The target is a phage terminase from Klebsiella, possibly just one domain of it: MLTPAQRHFQKVMAERRGISDERDAETRTAHEQILFRLHMHKSSLSQIQSRQAKAAVKASILPEFQGWIDGTIEGDSGRADPVITTLMVWAVDCSDYALALRIGRYVVKHGLRHAG

The starting binder is a 126-residue nanobody: QVQLQESGGGLVQAGGSLRLSCAASERTSSIYFMGWFRQGPGKEREFAAAISASTGSTYYADSVKGRFTISRDNDKNTVYLQMNSLKPDDTAVYYCAAIAKRPGSEDDPLDTEFYWGQGTQVTVSS

The predicted pose of the binder on its target:
């Protein structure tokens, strides 16, 4: 579980990424750290056969990304981000429909696409 | 797609060092991360270390921080895991892993697959 400072850093970096140049090393590295965390969770989930067990694990993972979700939505840039669309799908998978709708409104507003 | 060849495993006394290497196929531009997982006797496979192909940022499991160092060569086709201060608990099969773009995918860093080497045995004796 992330510390409050780590969650705040995520939020700031996600928000800043929306307005930054592609060459901004800080936001690029922060986005890469989020991608890496997501990849590790995908690897762990692939070892689970039960959809119900997967859903429970997804529910336990989503709070780890709350800072990124908040920063992305509040920054409202609409910059393409496969992280945010994957998290929307996971929110649906674990029946967190309040979170799924919150992310979904952002995704629809900006015409973002989920990449499998 | 991505083929991984690892080497460097063996038997070493506690406190000793080993260096593992893993070479990837020439299509390194499709690889986002390379690294190492390990599976000890009676345990599930666990993450040990990884390095980003694009930024060079490194990532470590808490159990190996300060003792293991991951690095890559200049052409980024080969990664190394320097393992120092080895403990009996480090005994495991070490698997090279790559996170790479799925064949036929667009440029989506999450449309990926994990690729695995055959594993190399590391045994740390007391």
């Amino acid at each position: 579980m992330l510390t409050p400072a780590q969650r705040h850093f995520q939020k700031v970096m996600a928000e800043r990424r929306g307005i930054s140049d592609e060459r901004d090393a800080e936001t690029r590295t922060a986005h890469e750290q989020i991608l890496f965390r997501l990849h590790m969770h995908k690897s762990s989930l692939s070892q689970i056969q039960s959809r119900q067990a997967k859903a429970a694990v997804k529910a336990s993972i989503l709070p780890e990304f709350q800072g990124w979700i908040d920063g992305t939505i509040e920054g409202d840039s609409g910059r393409a981000d496969p992280v945010i669309t994957t998290l929307m799908v996971w929110a649906v998978d674990c029946s967190d429909y309040a979170l799924a709708l919150r992310i979904g409104r952002y995704v629809v507003k900006h015409g973002l696409r989920h990449a499998g | 797609q991505v083929q991984l060849q690892e080497s460097g495993g063996g038997l070493v006394q506690a406190g000793g060092s080993l260096r593992l290497s893993c070479a990837a196929s020439e299509r390194t531009s499709s690889i986002y991360f390379m690294g190492w997982f390990r599976q000890g006797p009676g345990k599930e496979r666990e993450f040990a270390a990884a390095i980003s192909a694009s930024t060079g940022s490194t990532y470590y499991a808490d159990s190996v921080k300060g003792r293991f160092t991951i690095s890559r060569d200049n052409d980024k086709n080969t990664v190394y895991l320097q393992m120092n201060s080895l403990k009996p608990d480090d005994t495991a099969v070490y698997y090279c892993a790559a996170i790479a773009k799925r064949p036929g995918s667009e440029d989506d860093p999450l449309d990926t697959e994990f690729y695995w080497g055959q594993g190399t045995q590391v045994t740390v004796s007391s």

Residues are numbered sequentially along each chain, with no antibody numbering scheme. All structures and outcomes here are computed predictions, untested by experiment.

The nanobody sits mainly on a helical stretch of the target. Its CDR2 residues S52, S54 and T55 hydrogen-bond to target E32, while binder F33, F47, A50 and Y59 gather around target F36. Its CDR3 surrounds target H39 and reaches P82.

## Trial 1: position 59

Y59→M replaces a CDR2 tyrosine resting on target Q33 and F36. Against the start, the variant wins on predicted affinity and becomes the current lead. Methionine keeps both contacts and binder I99 gains F36, though CDR3 loses touch with target L35. A flexible side chain may settle more easily against the F36 ring.

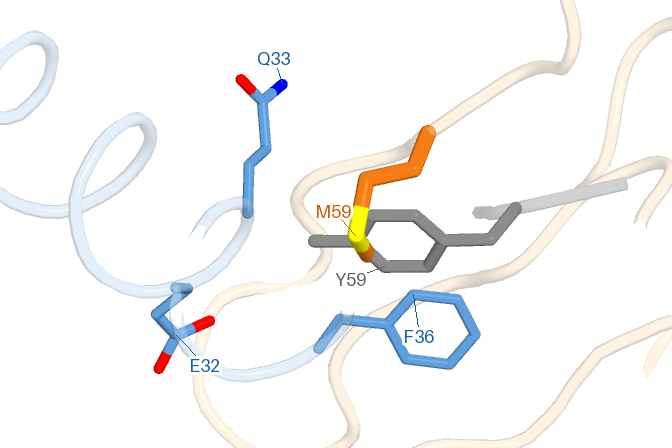
Y59→M beside target E32, Q33 and F36, with the old side chain gray, the new one orange and target residues blue. Throughout, dashed lines are the polar contacts of just the one model drawn; the text counts only contacts that most of the models share.

## Trial 2: two CDR3 positions

D107→E + T112→R changes a residue with no stable target contact and one that hydrogen-bonds to target H39. With both installed, the binder is predicted to be about equivalent, so the current lead stays. E107 finds no partner, and R112 lies against H39 without the bond. Small gains and losses elsewhere may cancel.

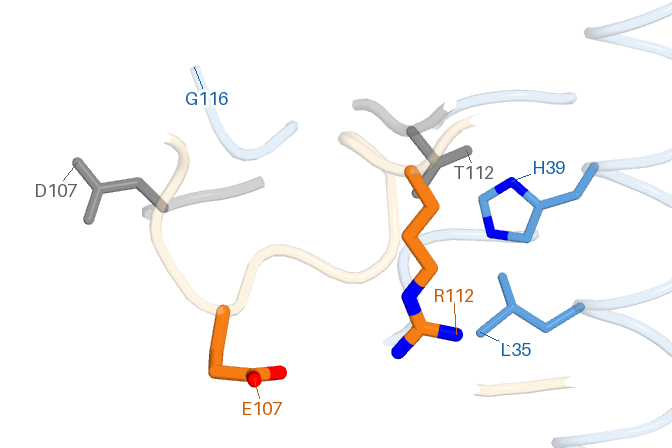
D107→E + T112→R with target L35, H39 and G116.

## Trial 3: position 59 again

M59→V alters the methionine touching target Q33 and F36. Modelled with the target, the variant seems a far weaker binder, with no reliable placement. Short, branched valine probably cannot cover the surface that methionine and tyrosine reach.

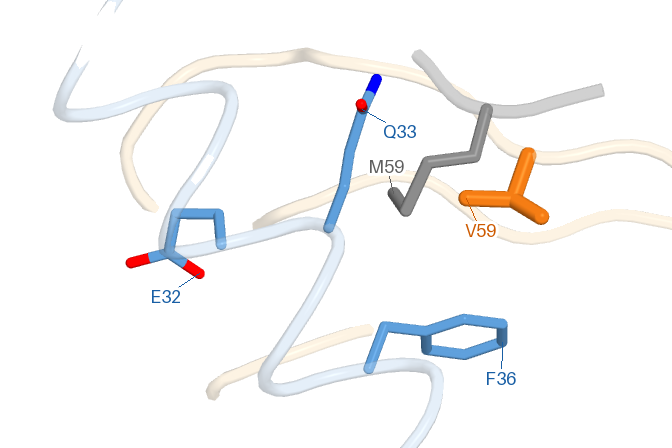
M59→V near target E32, Q33 and F36.

## Trial 4: around target F36

A50→F + M59→W enlarges two CDR2 residues that contact target F36, with M59 also touching Q33. The predicted binding verdict: improved, and this pair enters the current lead. Both rings meet F36, while W59 adds contact with E32 and a hydrogen bond to Q33. Fuller aromatic packing is a plausible reason, though this trial cannot divide the credit.

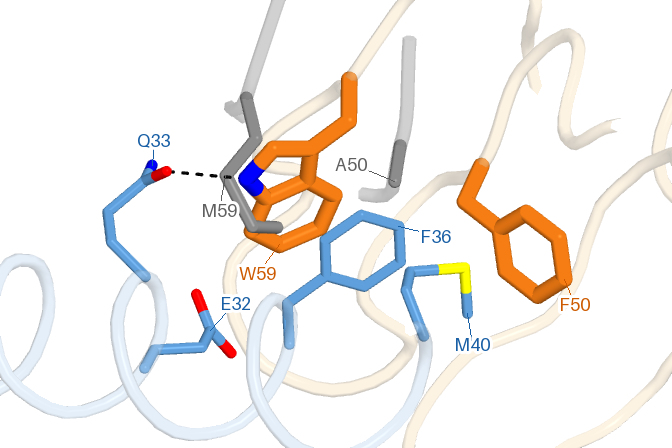
A50→F + M59→W with target E32, Q33, F36 and M40.

## Trial 5: position 57

S57→N replaces a serine that now hydrogen-bonds to target E32. Modelling suggests the binder retains about the same affinity, and the current lead stands. Asparagine only grazes T29, E32 and Q33. The serine's bond may be dispensable because its neighbours also bond to E32.

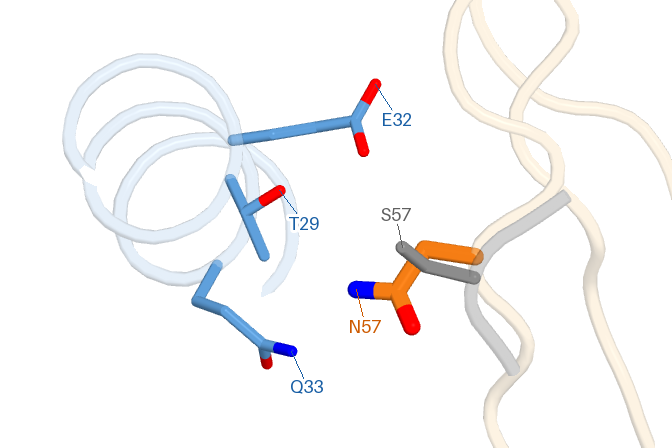
S57→N beside target T29, E32 and Q33.

## Trial 6: position 33

F33→I swaps the CDR1 ring lying against target E32, F36 and H39. In predicted binding, this leaves the nanobody far inferior to the current lead. No trustworthy complex emerges. Isoleucine is hydrophobic too, so the broad, flat shape of phenylalanine probably matters.

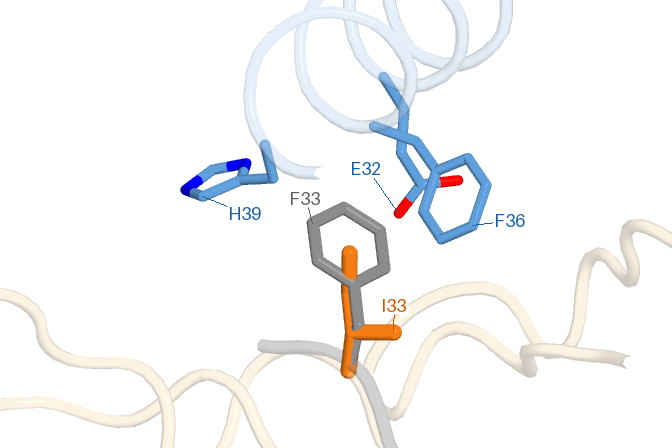
F33→I overlaid on the earlier design's pose, with target E32, F36 and H39.

## Trial 7: CDR2 and CDR3 together

F50→L + D108→Q + T112→V + F114→R changes residues touching, respectively, target F36, P82, H39 and the H39/M40/S43 patch. Against the current lead, the variant loses heavily on predicted affinity and has no dependable pose. Two rings and a hydrogen-bonding hydroxyl vanish together, so the cause cannot be singled out.

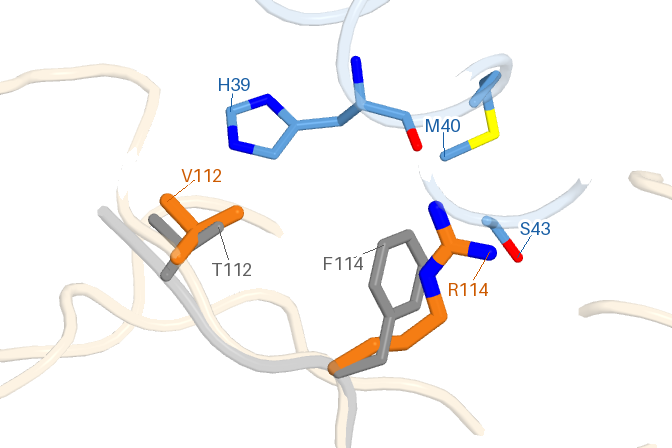
T112→V + F114→R overlaid on the earlier design's pose, with target H39, M40 and S43.

## Trial 8: positions 50 and 108

F50→L + D108→N alters the binder's contacts with target F36 and P82. With these installed, the binder is expected to be much inferior, and its placement is again uncertain. Losing the ring at 50 is a suspect, but both this trial and the previous one also remove D108's charge.

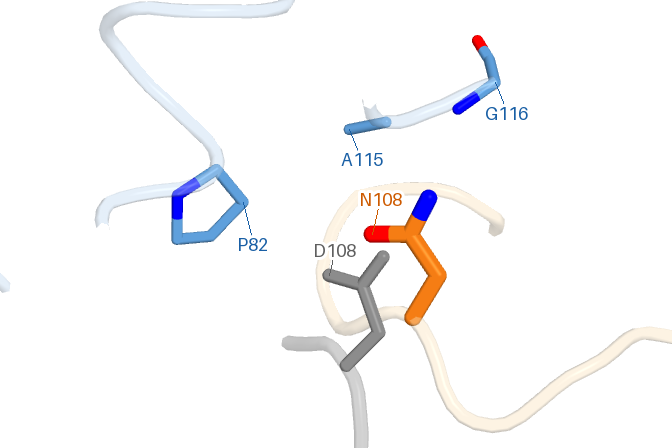
D108→N near target P82, A115 and G116.

## Trial 9: across the interface

F50→W + S52→D + L110→I + F114→Y changes contacts with target F36, E32, the hydrophobic patch around L38 and P82, and the M40 region, respectively. The modelled variant appears far weaker, with no convincing pose. Aspartate may repel E32, or tryptophan may crowd F36, but neither is tested alone.

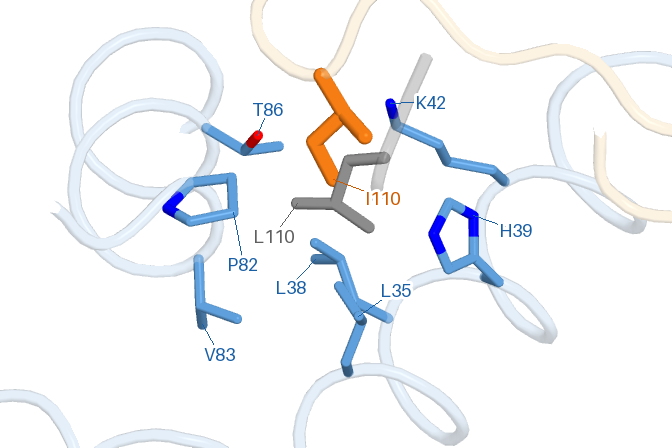
L110→I among target L35, L38, H39, K42, P82, V83 and T86.

## Trial 10: both ends of the site

T55→A + S57→N + P109→Y + F114→W replaces two hydrogen-bond partners of target E32, a proline on L35 and P82, and the ring on H39, M40 and S43. The computed binding verdict: steady, so nothing carries forward. A55 bonds to E32 through its backbone, and N57 bonds to T29, E32 and Q33. Y109 and W114 cover much the same surfaces as before, which may explain the tolerance.

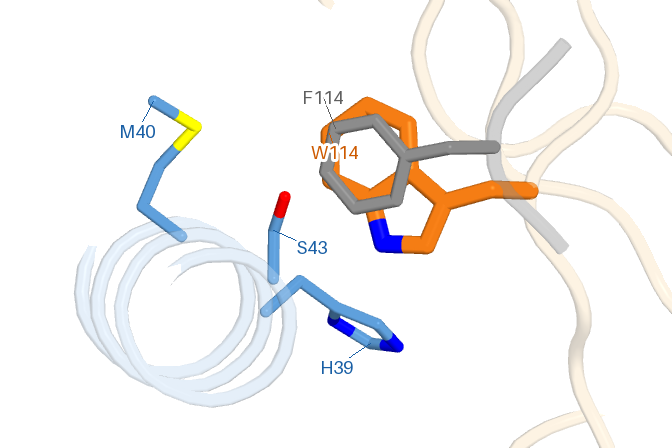
F114→W against target H39, M40 and S43.

## Trial 11: positions 50 and 110

F50→L + L110→V shrinks the ring on target F36 and the leucine nestled among L35, L38, H39, P82 and V83. Modelling suggests a large loss of affinity, with no settled pose. Every variant carrying L50 has fared this way, although valine may also underfill the site at 110.

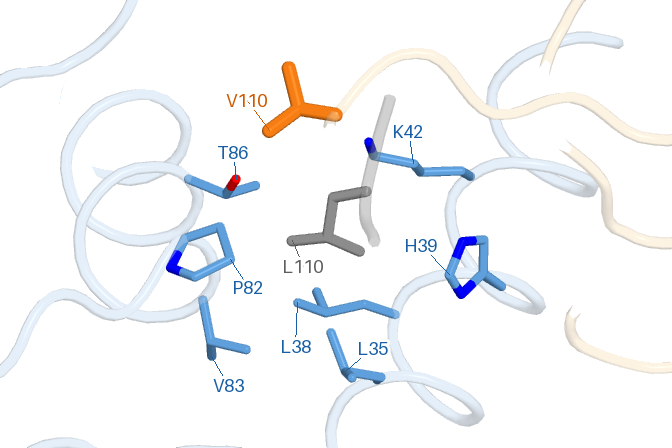
L110→V overlaid on the earlier design's pose, with target L35, L38, H39, K42, P82, V83 and T86.

## Trial 12: all three loops

In Y32→L + S57→N + W59→Y + L110→M, binder Y32 has no stable target contact, S57 bonds to target E32, W59 covers E32, Q33 and F36, and L110 fills the patch around L38. The set presumably makes the binder superior in modelled affinity, and all four join the current lead.

N57 now bonds to target T29 and E32, and Y59 bonds to E32 while still covering F36. M110 keeps most of leucine's contacts, L32 merely brushes H39, and binder T112 gains a bond to K42. The rearranged hydrogen bonds may help, but no single replacement can claim the gain, and S57→N alone was neutral earlier.

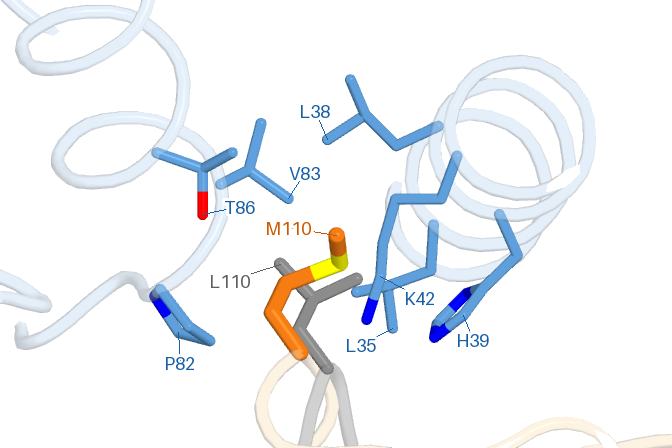
L110→M among target L35, L38, H39, K42, P82, V83 and T86.

## Trial 13: position 50

F50→A restores the starting residue opposite target F36. Against the current lead, the variant loses badly on predicted affinity. Alanine still touches F36, but a methyl group presumably buries far less of it. This single replacement shows how much the current lead depends on F50.

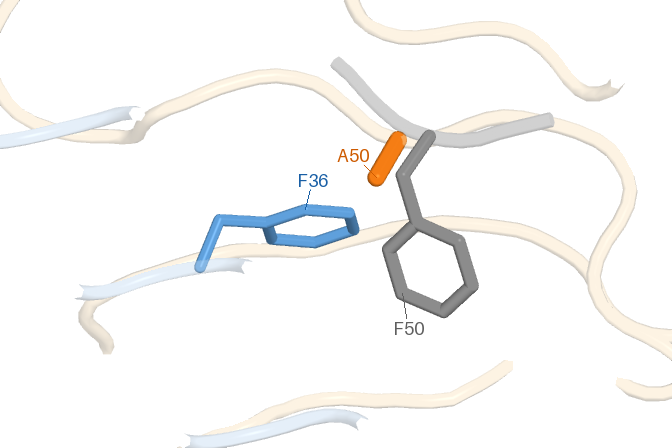
F50→A facing target F36.

## Trial 14: positions 59 and 114

Y59→V + F114→R removes one ring from target E32, Q33 and F36 and another from H39, M40 and S43. With both installed, the binder is predicted to be inferior. V59 reaches only Q33, while R114 gives up H39 and hydrogen-bonds with M40, S43 and S44. Those bonds apparently cannot repay the lost packing, consistent with valine's earlier showing at 59.

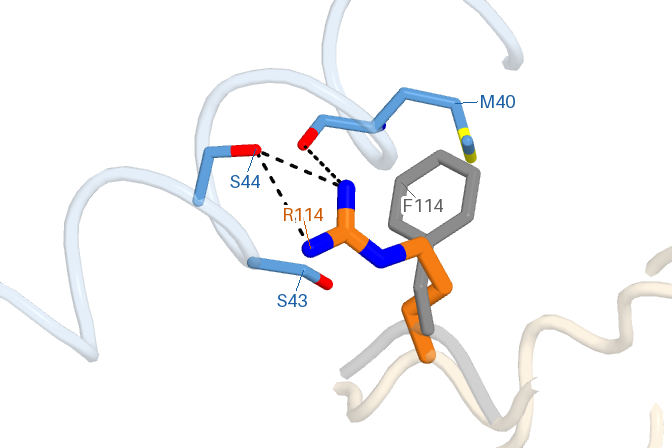
F114→R with target M40, S43 and S44, the old binder overlaid on the new pose.

## Trial 15: positions 50 and 110 again

F50→A + M110→L returns the residues on target F36 and the L38 patch to their starting identities. In the modelled complex, the variant looks a far weaker binder. L110 matches methionine's contacts, though binder T112 loses its bond to K42. F50→A alone was enough for a large drop, so this says little about leucine.

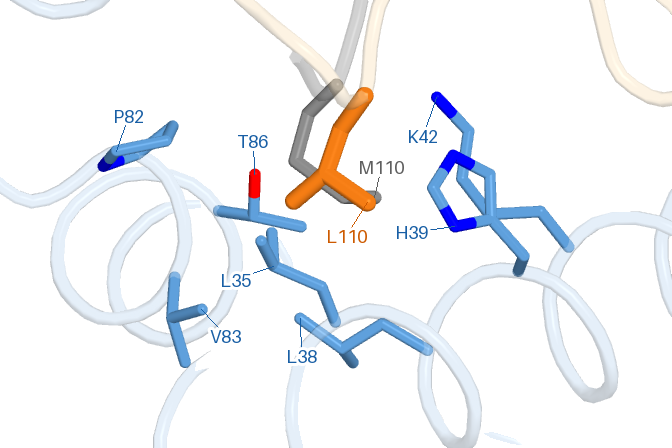
M110→L among target L35, L38, H39, K42, P82, V83 and T86.

## Trial 16: position 52

S52→R replaces a small hydrogen-bond partner of target E32. The predicted binding verdict: worsened. Arginine forms a salt bridge with E32 and bonds to T29, but the pose shifts, pulling binder T55 off E32 and F47 off F36. Its bulk probably costs more than the charge pairing earns.

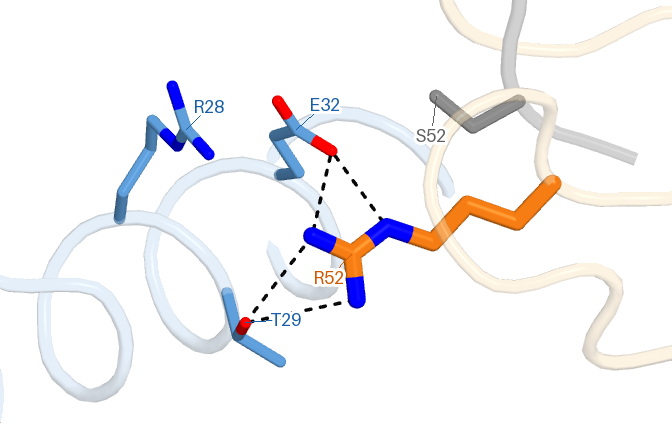
S52→R beside target R28, T29 and E32.

## Trial 17: position 54

S54→D changes a serine that now only skims target R28 and E32. Modelling suggests affinity is about unchanged, and the current lead stays. Aspartate makes a salt bridge with R28 but also sits near negatively charged E32, so attraction and repulsion may cancel.

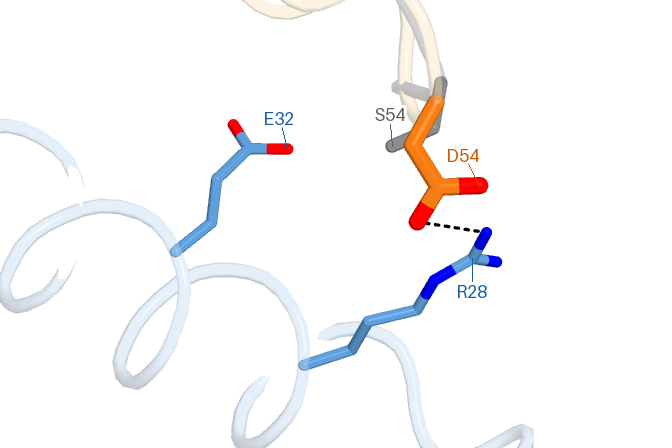
S54→D near target R28 and E32.

## What this target wants

The best design comes from trial 12 and is predicted to bind far better than the start, with a confidently modelled interface. Its net changes are Y32→L + A50→F + S57→N + L110→M: QVQLQESGGGLVQAGGSLRLSCAASERTSSILFMGWFRQGPGKEREFAAFISASTGNTYYADSVKGRFTISRDNDKNTVYLQMNSLKPDDTAVYYCAAIAKRPGSEDDPMDTEFYWGQGTQVTVSS

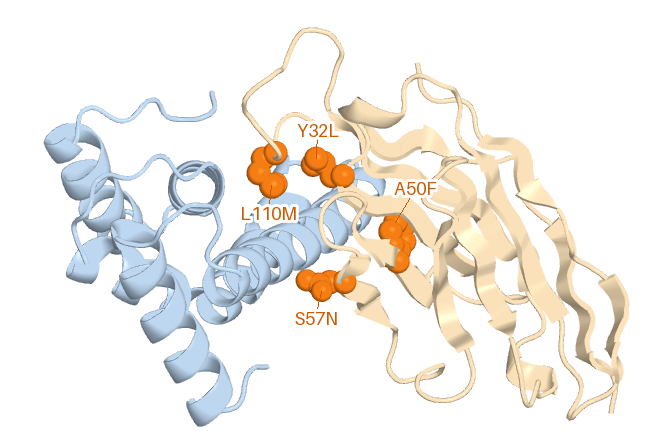
The final complex, with the target pale blue, the binder pale orange and side chains that differ from the start as orange spheres.

Above all, the predictions favor aromatic packing around target F36. Keep phenylalanine at binder 33 and 50, supported by F47. Position 59 accepts a long or aromatic side chain (methionine, tryptophan or tyrosine), while both valine variants fare poorly.

Around target T29 and E32, they favor compact, neutral hydrogen-bonding residues such as binder S52, T55 and N57. The salt bridges from 52 and 54 bring no predicted gain.

In CDR3, the favored designs put methionine or leucine at 110 against target L35, L38 and P82, and a ring at 114 over H39, M40 and S43. The branched isoleucine and valine at 110, and arginine at 114, appear only in losing combinations, so they warrant caution although their individual effects are unknown. The clearest things to avoid are shrinking the side chains around target F36 and putting a bulky charged residue at binder 52.